Reading a nanobody interface with the galactitol-specific EIIB component

The nanobody covers a surface of loops, strand edges and helices on its target, the galactitol-specific EIIB component of the PTS system. Nonpolar side chains mix here with threonines and charged residues.

Target sequence: MKKLNVLVACGAGIATSTVVMKKVEDLFAENNIDANLIQIKIAEAASKQDDADMLISTTVLPTEYKIPAIKAMGFLTGLGVDKLQDEILTKAREIQAQ

Starting nanobody: QVQLVESGGGMVQPGGSLRLSCAASGFTFSDAEMSWVRRAPGKGPEWVSTILDIIGFISYAESVEGRFTISRDNAKNTLYLQMNSLKPEDTALYYCAKDDERSHRGGMAYWGQGTQVTVSS

Predicted starting complex, target first:
């Protein structure tokens, strides 16, 4: 099984990425997905995407990326969490199947 | 029909201030996650700031934190960006962006035409 490198992006001055990191970590653990979660700033995503499999961001995504990118504000709002989790898992499984 | 119209850009000396406005229509503005994104000469788009009222969320890019303030007036359907202590590096075309809450694929859902900010001596 491939270990995924997952970028988790947030804005400056707010620890919301800690909440999102924990929720993604728990989601992956509950579903037996082996991953490295790497906290970044969204401005770094373009340069770091070449060494990563997936981007999860609490901020708006300013551009398209070469890797799957998922906006995860739902973890903070509590809205649409089931669909968000399903999308994350689906993309993770698709990447592992490559 | 979602429409976003930015204004308030202009030329200013370093250390100066500008306030950008974004007039919004075609959606329930008060529920919307609204953002500012900028495109500097020779660079791709850069996220600047986001505001989402329902959870009290406000966030800034590291490059502007402490200098820029995002706000909104829901009665006027208007998003604002107060830019203080402007630097030449802030020179860019500034866009108001609305995220599509249904989108989990990434990217911005809707953009305005942009307003130019130029910071030079």
């Amino acid at each position: 099984m491939k270990k995924l490198n997952v970028l988790v992006a947030c804005g400056a001055g707010i620890a919301t990425s800690t909440v999102v990191m924990k929720k993604v970590e728990d989601l992956f653990a509950e579903n037996n997905i082996d991953a490295n979660l790497i906290q970044i700033k969204i401005a770094e995503a373009a340069s770091k995407q070449d060494d990563a499999d997936m981007l999860i961001s609490t901020t708006v995504l300013p551009t398209e990326y070469k890797i799957p990118a998922i906006k995860a504000m739902g973890f903070l709002t509590g809205l649409g969490v089931d669909k968000l989790q399903d999308e994350i898992l689906t993309k993770a499984r698709e990447i592992q199947a490559q | 029909q979602v429409q976003l119209v930015e204004s308030g850009g202009g030329m200013v000396q370093p250390g100066g201030s500008l306030r950008l406005s974004c007039a919004a229509s075609g959606f329930t503005f008060s529920d919307a996650e609204m953002s500012w994104v900028r495109r500097a000469p020779g660079k791709g788009p850069e996220w600047v700031s986001t505001i989402l009222d329902i959870i009290g969320f406000i966030s800034y890019a590291e490059s502007v934190e402490g200098r820029f303030t995002i706000s909104r007036d829901n009665a006027k359907n208007t998003l604002y960006l107060q830019m203080n202590s402007l630097k030449p590096e802030d020179t860019a075309l500034y866009y108001c962006a609305k995220d599509d809450e249904r989108s989990h694929r990434g990217g911005m859902a809707y953009w305005g035409q942009g307003t130019q900010v130029t910071v030079s001596s």

Numbering is sequential along each chain, rather than by an antibody scheme. All structures and binding effects here come from computation, not measurement.

At the start, binder L52, I55 and F57 in CDR2 cover a patch formed by target T16, M73, L76 and T77. Binder E33 in CDR1 and D99 in CDR3 form salt bridges with target K71, while framework W47 rests against target G11, I42, T59 and P62. Every mutation is in the binder, and each variant is compared with the current lead, initially this design.

If the binder carried S59R in CDR2 and G107W in CDR3, would its binding get stronger?

Prediction: No, it would weaken. Binder S59 only grazes target G11 and A12, as G107 does target L61. The variant has no reliable modelled placement, and neither bulky replacement can be blamed alone.

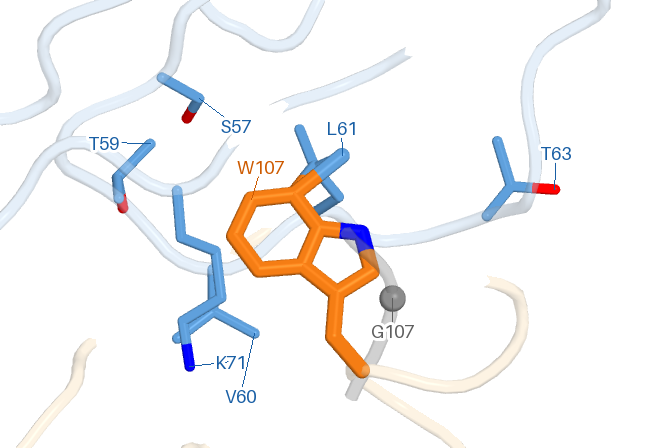
G107W near target V60, L61 and T63, with the old side chain gray, the new one orange and target residues blue. Dashes in these pictures mark polar contacts in a single prediction; the discussion ignores those that don't recur across predictions.

In terms of binding, is the CDR3 pair H104Y and G107V an improvement or a regression?

Prediction: An improvement, and both are carried forward. Where H104 lay against target L84, Y104 meets target K83 and E87 and forms a backbone hydrogen bond with target K71. V107 adds packing against target L61, T63 and E64, and binder R105 gains a salt bridge to that glutamate. Either mutation could supply the benefit.

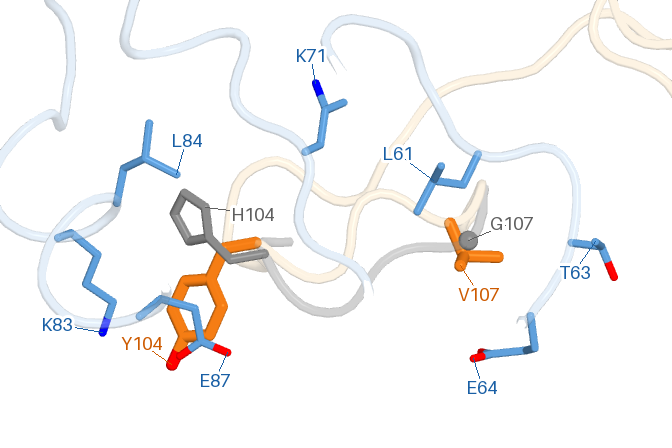
H104Y and G107V with target L61, T63, E64, K71, K83, L84 and E87.

Good or bad for binding: I55V in CDR2?

Prediction: Bad. Isoleucine touches target L76 and T77, whereas the shorter valine reaches only T77, suggesting that the extra carbon matters. The binder also loses R105's salt bridge and V107's contact with target L61.

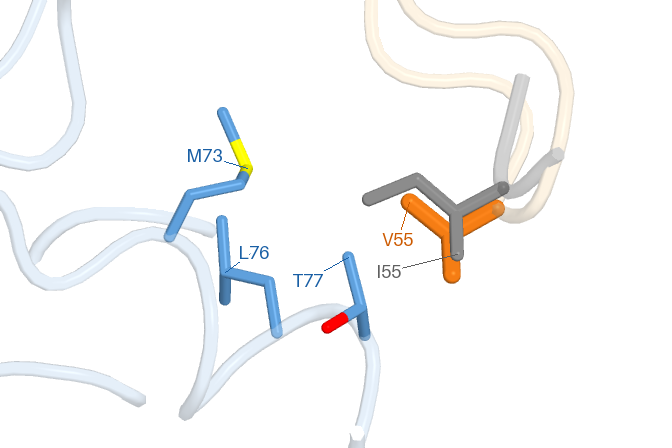
I55V beside target M73, L76 and T77.

Is the CDR2 variant T50I predicted to bind more strongly?

Prediction: No, it appears to bind far more weakly. Binder T50 just brushes target V60, and with isoleucine no dependable complex emerges. The position may need a small or polar side chain.

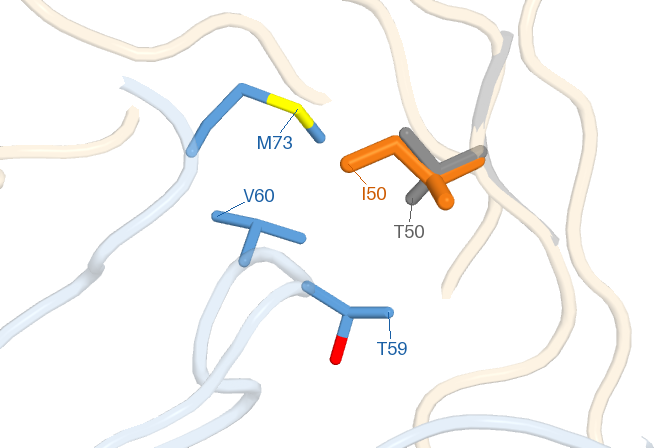
T50I, overlaid on the earlier design's pose, near target T59, V60 and M73.

Would you expect G106W in CDR3 to destabilise the complex?

Prediction: Yes, it is likely to be greatly destabilised. Binder G106 forms a backbone hydrogen bond with target L61. Such a close approach probably leaves no room for tryptophan, and the variant finds no convincing fit.

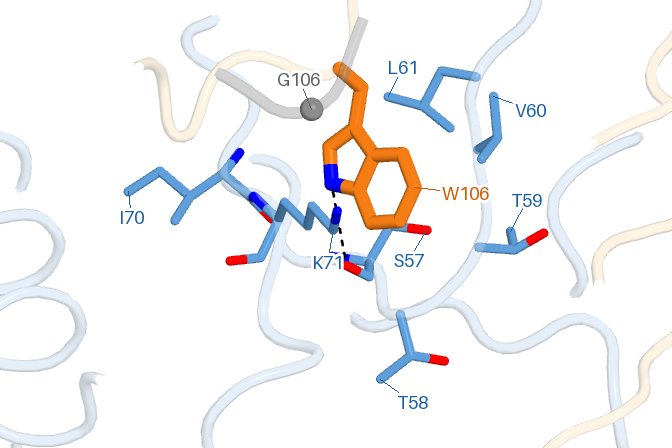
G106W among target T59, V60, L61, I70 and K71.

If the binder carried G106A instead, would its binding get stronger?

Prediction: Yes, and this variant becomes the current lead. Alanine keeps the backbone bond and adds packing against target L61, A69, I70 and K71. A methyl group seems to fill a space too small for an indole ring. Contacts shift elsewhere too: binder T50 and F57 now meet target T59, while binder W47 leaves it.

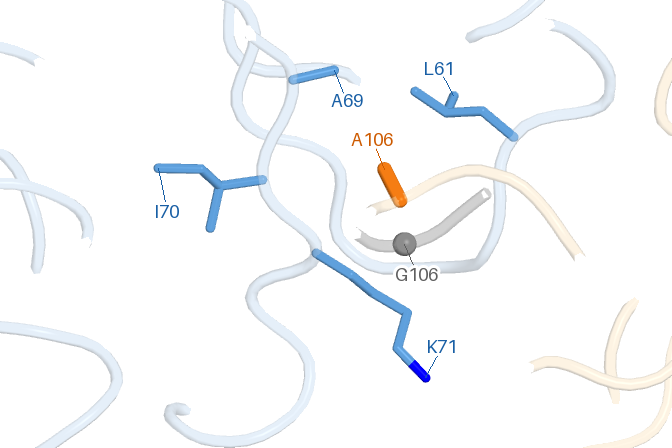
G106A with target L61, A69, I70 and K71.

Is F57E in CDR2 an improvement or a regression over the current lead?

Prediction: A large regression. The phenylalanine ring spans target T16, T59, M73 and L76. Glutamate would bring a charge onto this mostly nonpolar patch, which may explain why its binding position cannot be modelled with confidence.

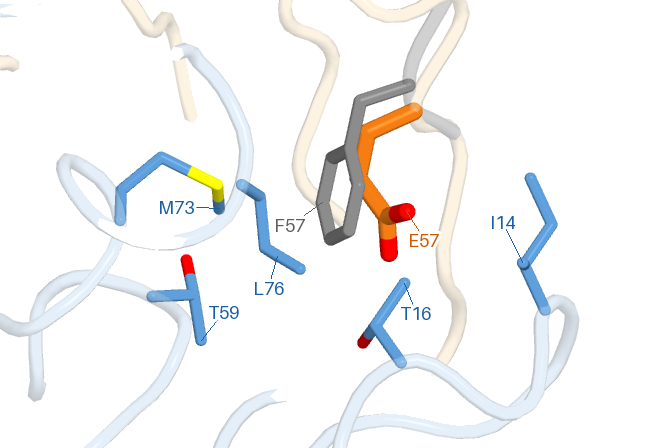
F57E facing target T16, T59, M73 and L76.

Good or bad for binding: I55Y in CDR2?

Prediction: Very bad. Isoleucine fits against target L76 and T77, while the tyrosine variant has no trustworthy placement. Since valine also falls short, the site appears selective for size and shape.

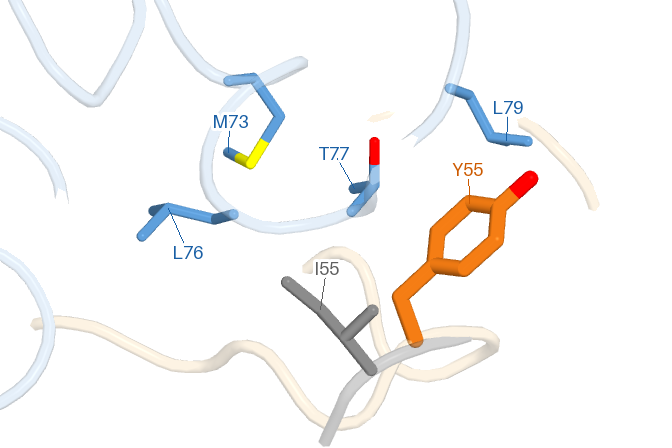
I55Y near target M73, L76, T77 and L79.

Is the CDR3 variant D99M predicted to bind more strongly?

Prediction: No, it appears much weaker. Methionine cannot replace the aspartate's salt bridge to target K71, and no clear binding arrangement remains. The lost charge pairing is a plausible cause.

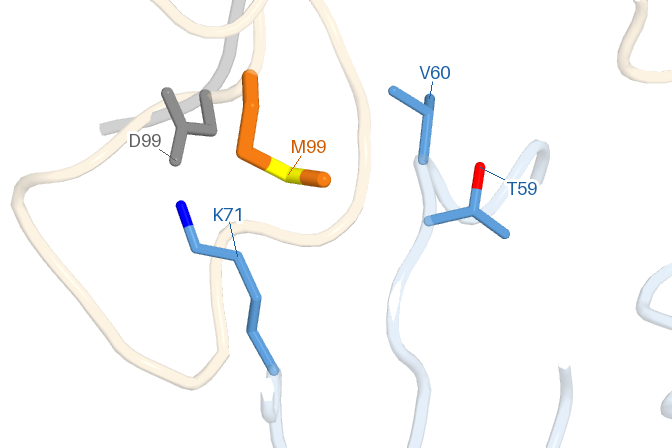
D99M with target T59, V60 and K71.

Would you expect Y104N in CDR3 to destabilise the complex?

Prediction: No, stability likely stays about the same, and Y104 is retained. Asparagine preserves the backbone bond to target K71 and the contact with L84, trading target K83 for packing and a hydrogen bond with E87. The aromatic ring seems dispensable.

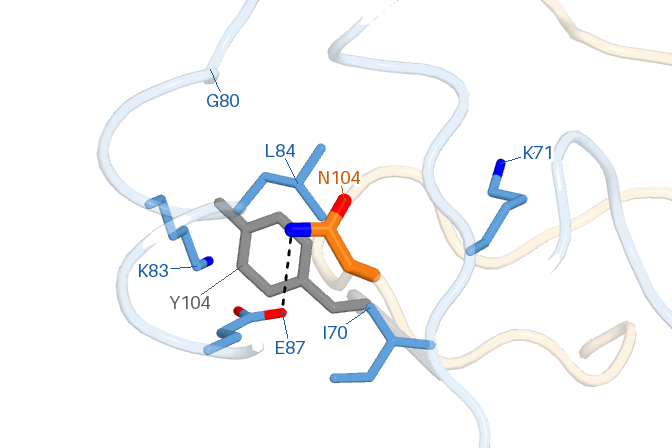
Y104N beside target K71, K83, L84 and E87.

If the binder carried E33L in CDR1 and D99Q in CDR3, would its binding get stronger?

Prediction: No, it would weaken sharply. Both acidic partners of target K71 become neutral, and the modelled complex is no longer reliable. This agrees with D99M, though the effects of the two mutations cannot be separated.

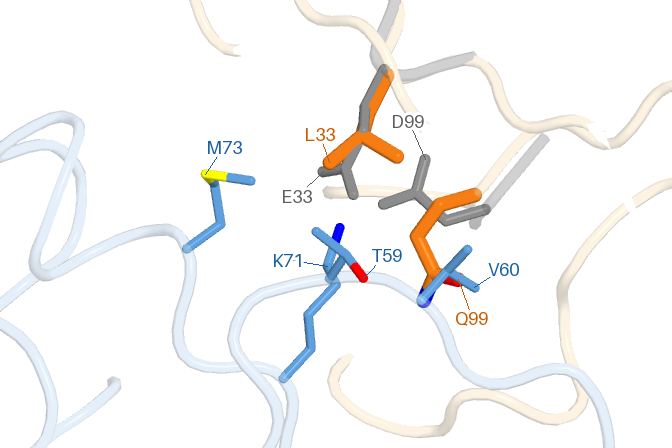
E33L and D99Q, overlaid on the earlier design's pose, near target T59, V60, K71 and M73.

For binding, is F57I in CDR2 an improvement or a regression?

Prediction: A large regression. Isoleucine is nonpolar, yet like glutamate it yields no credible placement. Covering target T16, T59, M73 and L76 probably takes the breadth of the flat ring.

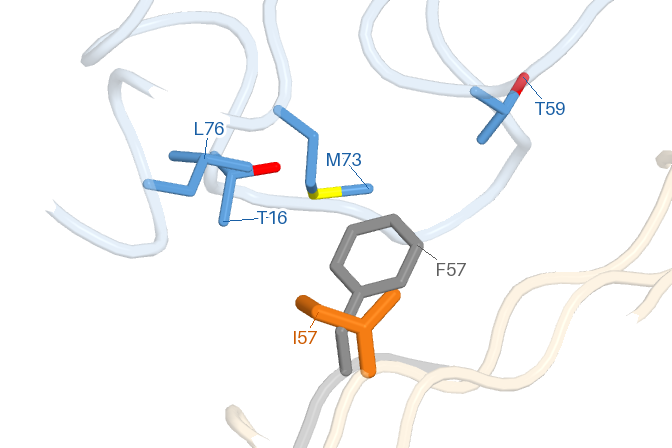
F57I with target T16, T59, M73 and L76.

Good or bad for binding: S35F in CDR1 together with I54F in CDR2?

Prediction: Very bad. Marginal contacts become fuller ones, with F35 against target V60 and F54 against target T77 and L79, and new hydrogen bonds appear elsewhere. However, binder E33 loses its salt bridge to target K71, and binder F57 leaves target T59. The added bulk may displace more valuable interactions, though neither mutation is tested alone.

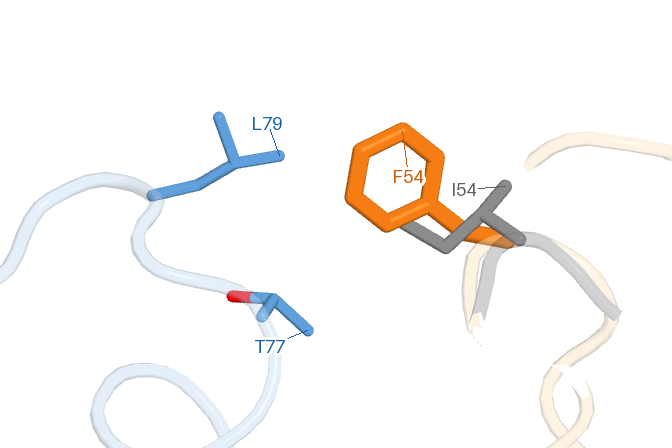
I54F beside target T77 and L79.

Is the CDR3 variant V107Q predicted to bind more strongly?

Prediction: No, it appears comparable, so V107 stays. Valine touches target T63 and E64, and glutamine keeps only the E64 contact. This suggests that the position tolerates a longer, polar side chain.

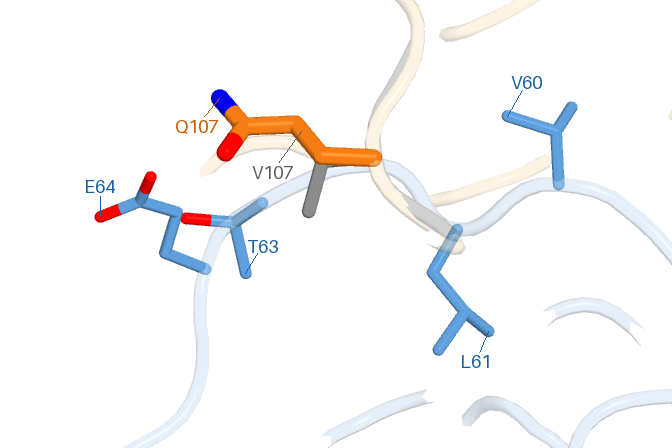
V107Q near target L61, T63 and E64.

Would you expect S59E in CDR2 to destabilise the complex?

Prediction: No, the complex is likely stabilised, and S59E joins the current lead. Serine scarcely reaches target G11 and A12, but glutamate hydrogen bonds to the backbone of target G11 and to T16. Its length and carboxylate appear to suit these hydrogen bond donors. Binder E33 and T50 also gain hydrogen bonds to target T59, while binder M108 loses a backbone bond to target L61.

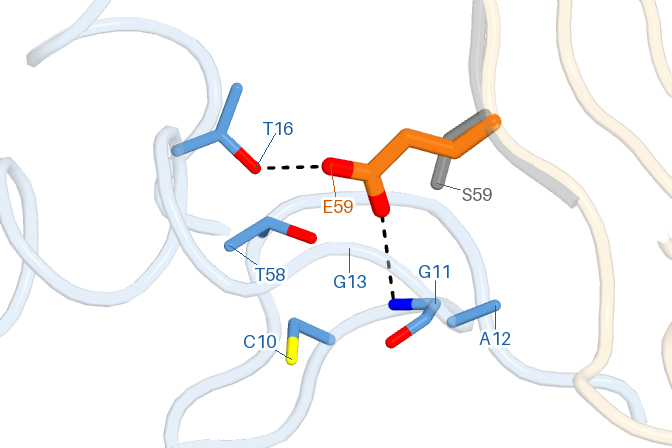
S59E with target G11, A12, G13, T16 and T58.

If the binder carried E33V in CDR1, would its binding get stronger?

Prediction: No, it would weaken instead. Glutamate offers a hydrogen bond to target T59 and a salt bridge to target K71. Valine exchanges these for nonpolar contact with target M73, which apparently does not make up the loss.

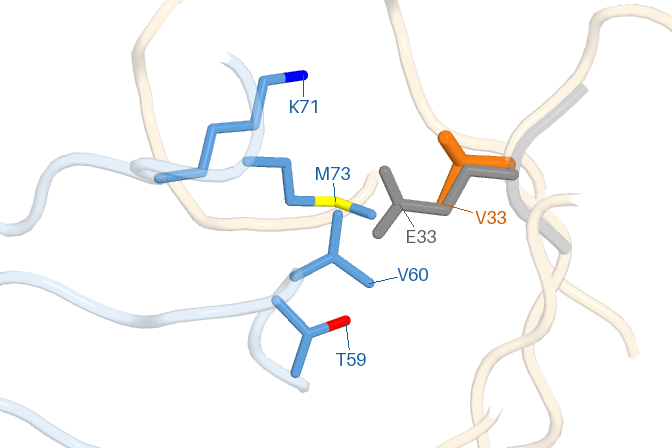
E33V among target T59, V60, K71 and M73.

Is L52E in CDR2 an improvement or a regression over the current lead?

Prediction: A large regression. Leucine rests on target M73, whereas glutamate gives up that contact and only skims target T77. As at binder position 57, a charge seems poorly suited to the surface around this methionine.

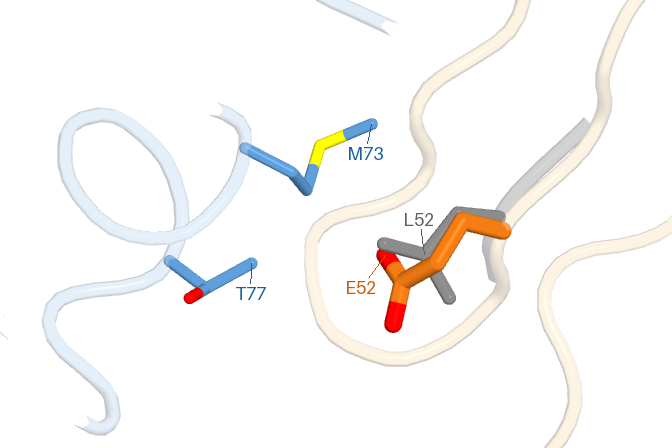
L52E near target M73 and T77.

Good or bad for binding: I55M in CDR2?

Prediction: Very bad. Methionine still touches target L76 and T77, so the contacts do not explain the drop. Taken with valine and tyrosine, it suggests a preference for isoleucine's particular length and branching.

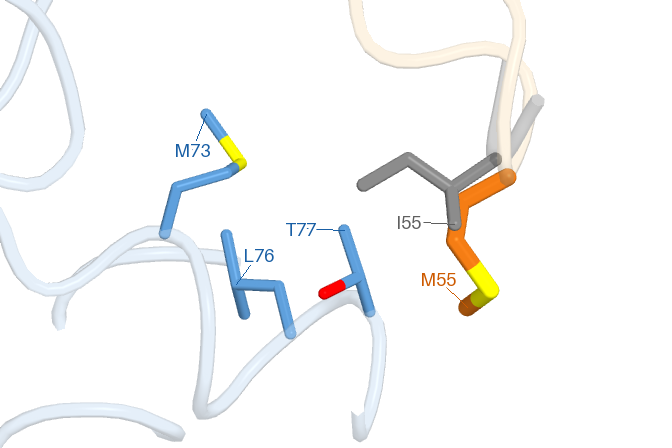
I55M beside target M73, L76 and T77.

Is the variant with G56N in CDR2 and M108P in CDR3 predicted to bind more strongly?

Prediction: Yes, it appears to bind far more strongly, and both mutations are kept. Binder position 56 has no lasting target contact before or after, and P108 retains methionine's contact with target V60 but not P62. Binder P45 and R102 gain contacts with target T63 and L79 respectively, while binder R105 loses its salt bridge and Y104 its hydrogen bond to target G80. These exchanges do not readily explain so large a gain. Proline may stiffen CDR3 in a useful shape, but neither mutation can be credited alone.

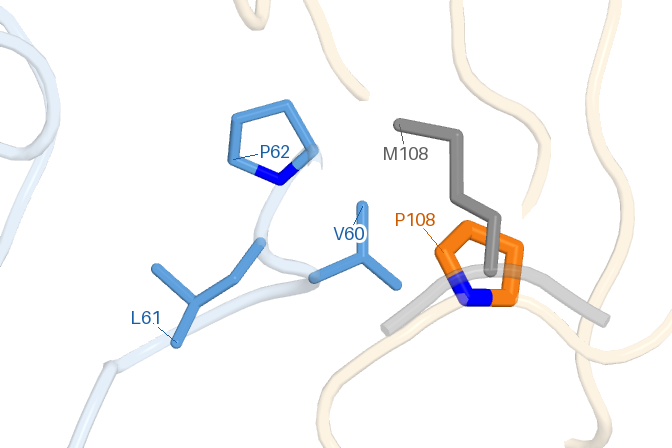
M108P with target V60, L61 and P62.

This last variant is the best overall. It carries G56N, S59E, H104Y, G106A, G107V and M108P, has a confidently modelled interface, and is predicted to bind far better than the starting design.

Final nanobody: QVQLVESGGGMVQPGGSLRLSCAASGFTFSDAEMSWVRRAPGKGPEWVSTILDIINFIEYAESVEGRFTISRDNAKNTLYLQMNSLKPEDTALYYCAKDDERSYRAVPAYWGQGTQVTVSS

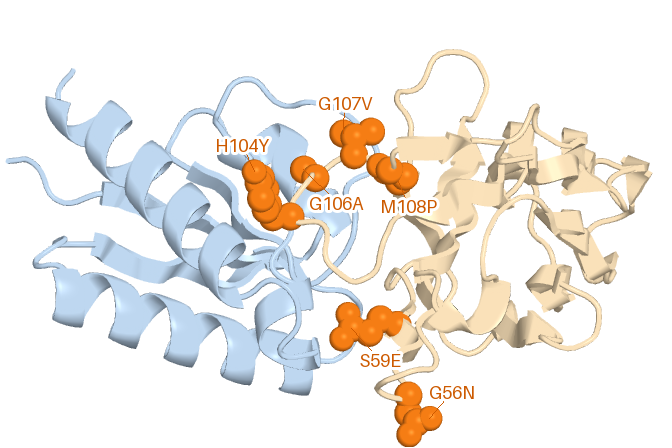
The whole final complex, with the target pale blue, the binder pale orange and side chains that differ from the start as orange spheres.

For this target, the predictions favor closely fitted nonpolar side chains over target M73, L76 and T77: leucine at binder position 52, isoleucine at 55 and phenylalanine at 57. They favor acids where there are partners for them, with binder E33 and D99 paired with target K71, and binder E59 reaching target G11 and T16. Small residues suit the close approaches, namely binder T50 at target T59 and binder A106 at target L61. Framework W47 also contacts the target, though its importance is untested.

Binder positions 104 and 107 allow some latitude, accepting tyrosine or asparagine and valine or glutamine respectively, while N56 and P108 are supported only as a pair. The predictions argue against neutralising the partners of target K71, placing acids on the nonpolar patch, reshaping binder I55 or F57, putting bulky residues at binder positions 50 or 106, and combining phenylalanines at 35 and 54.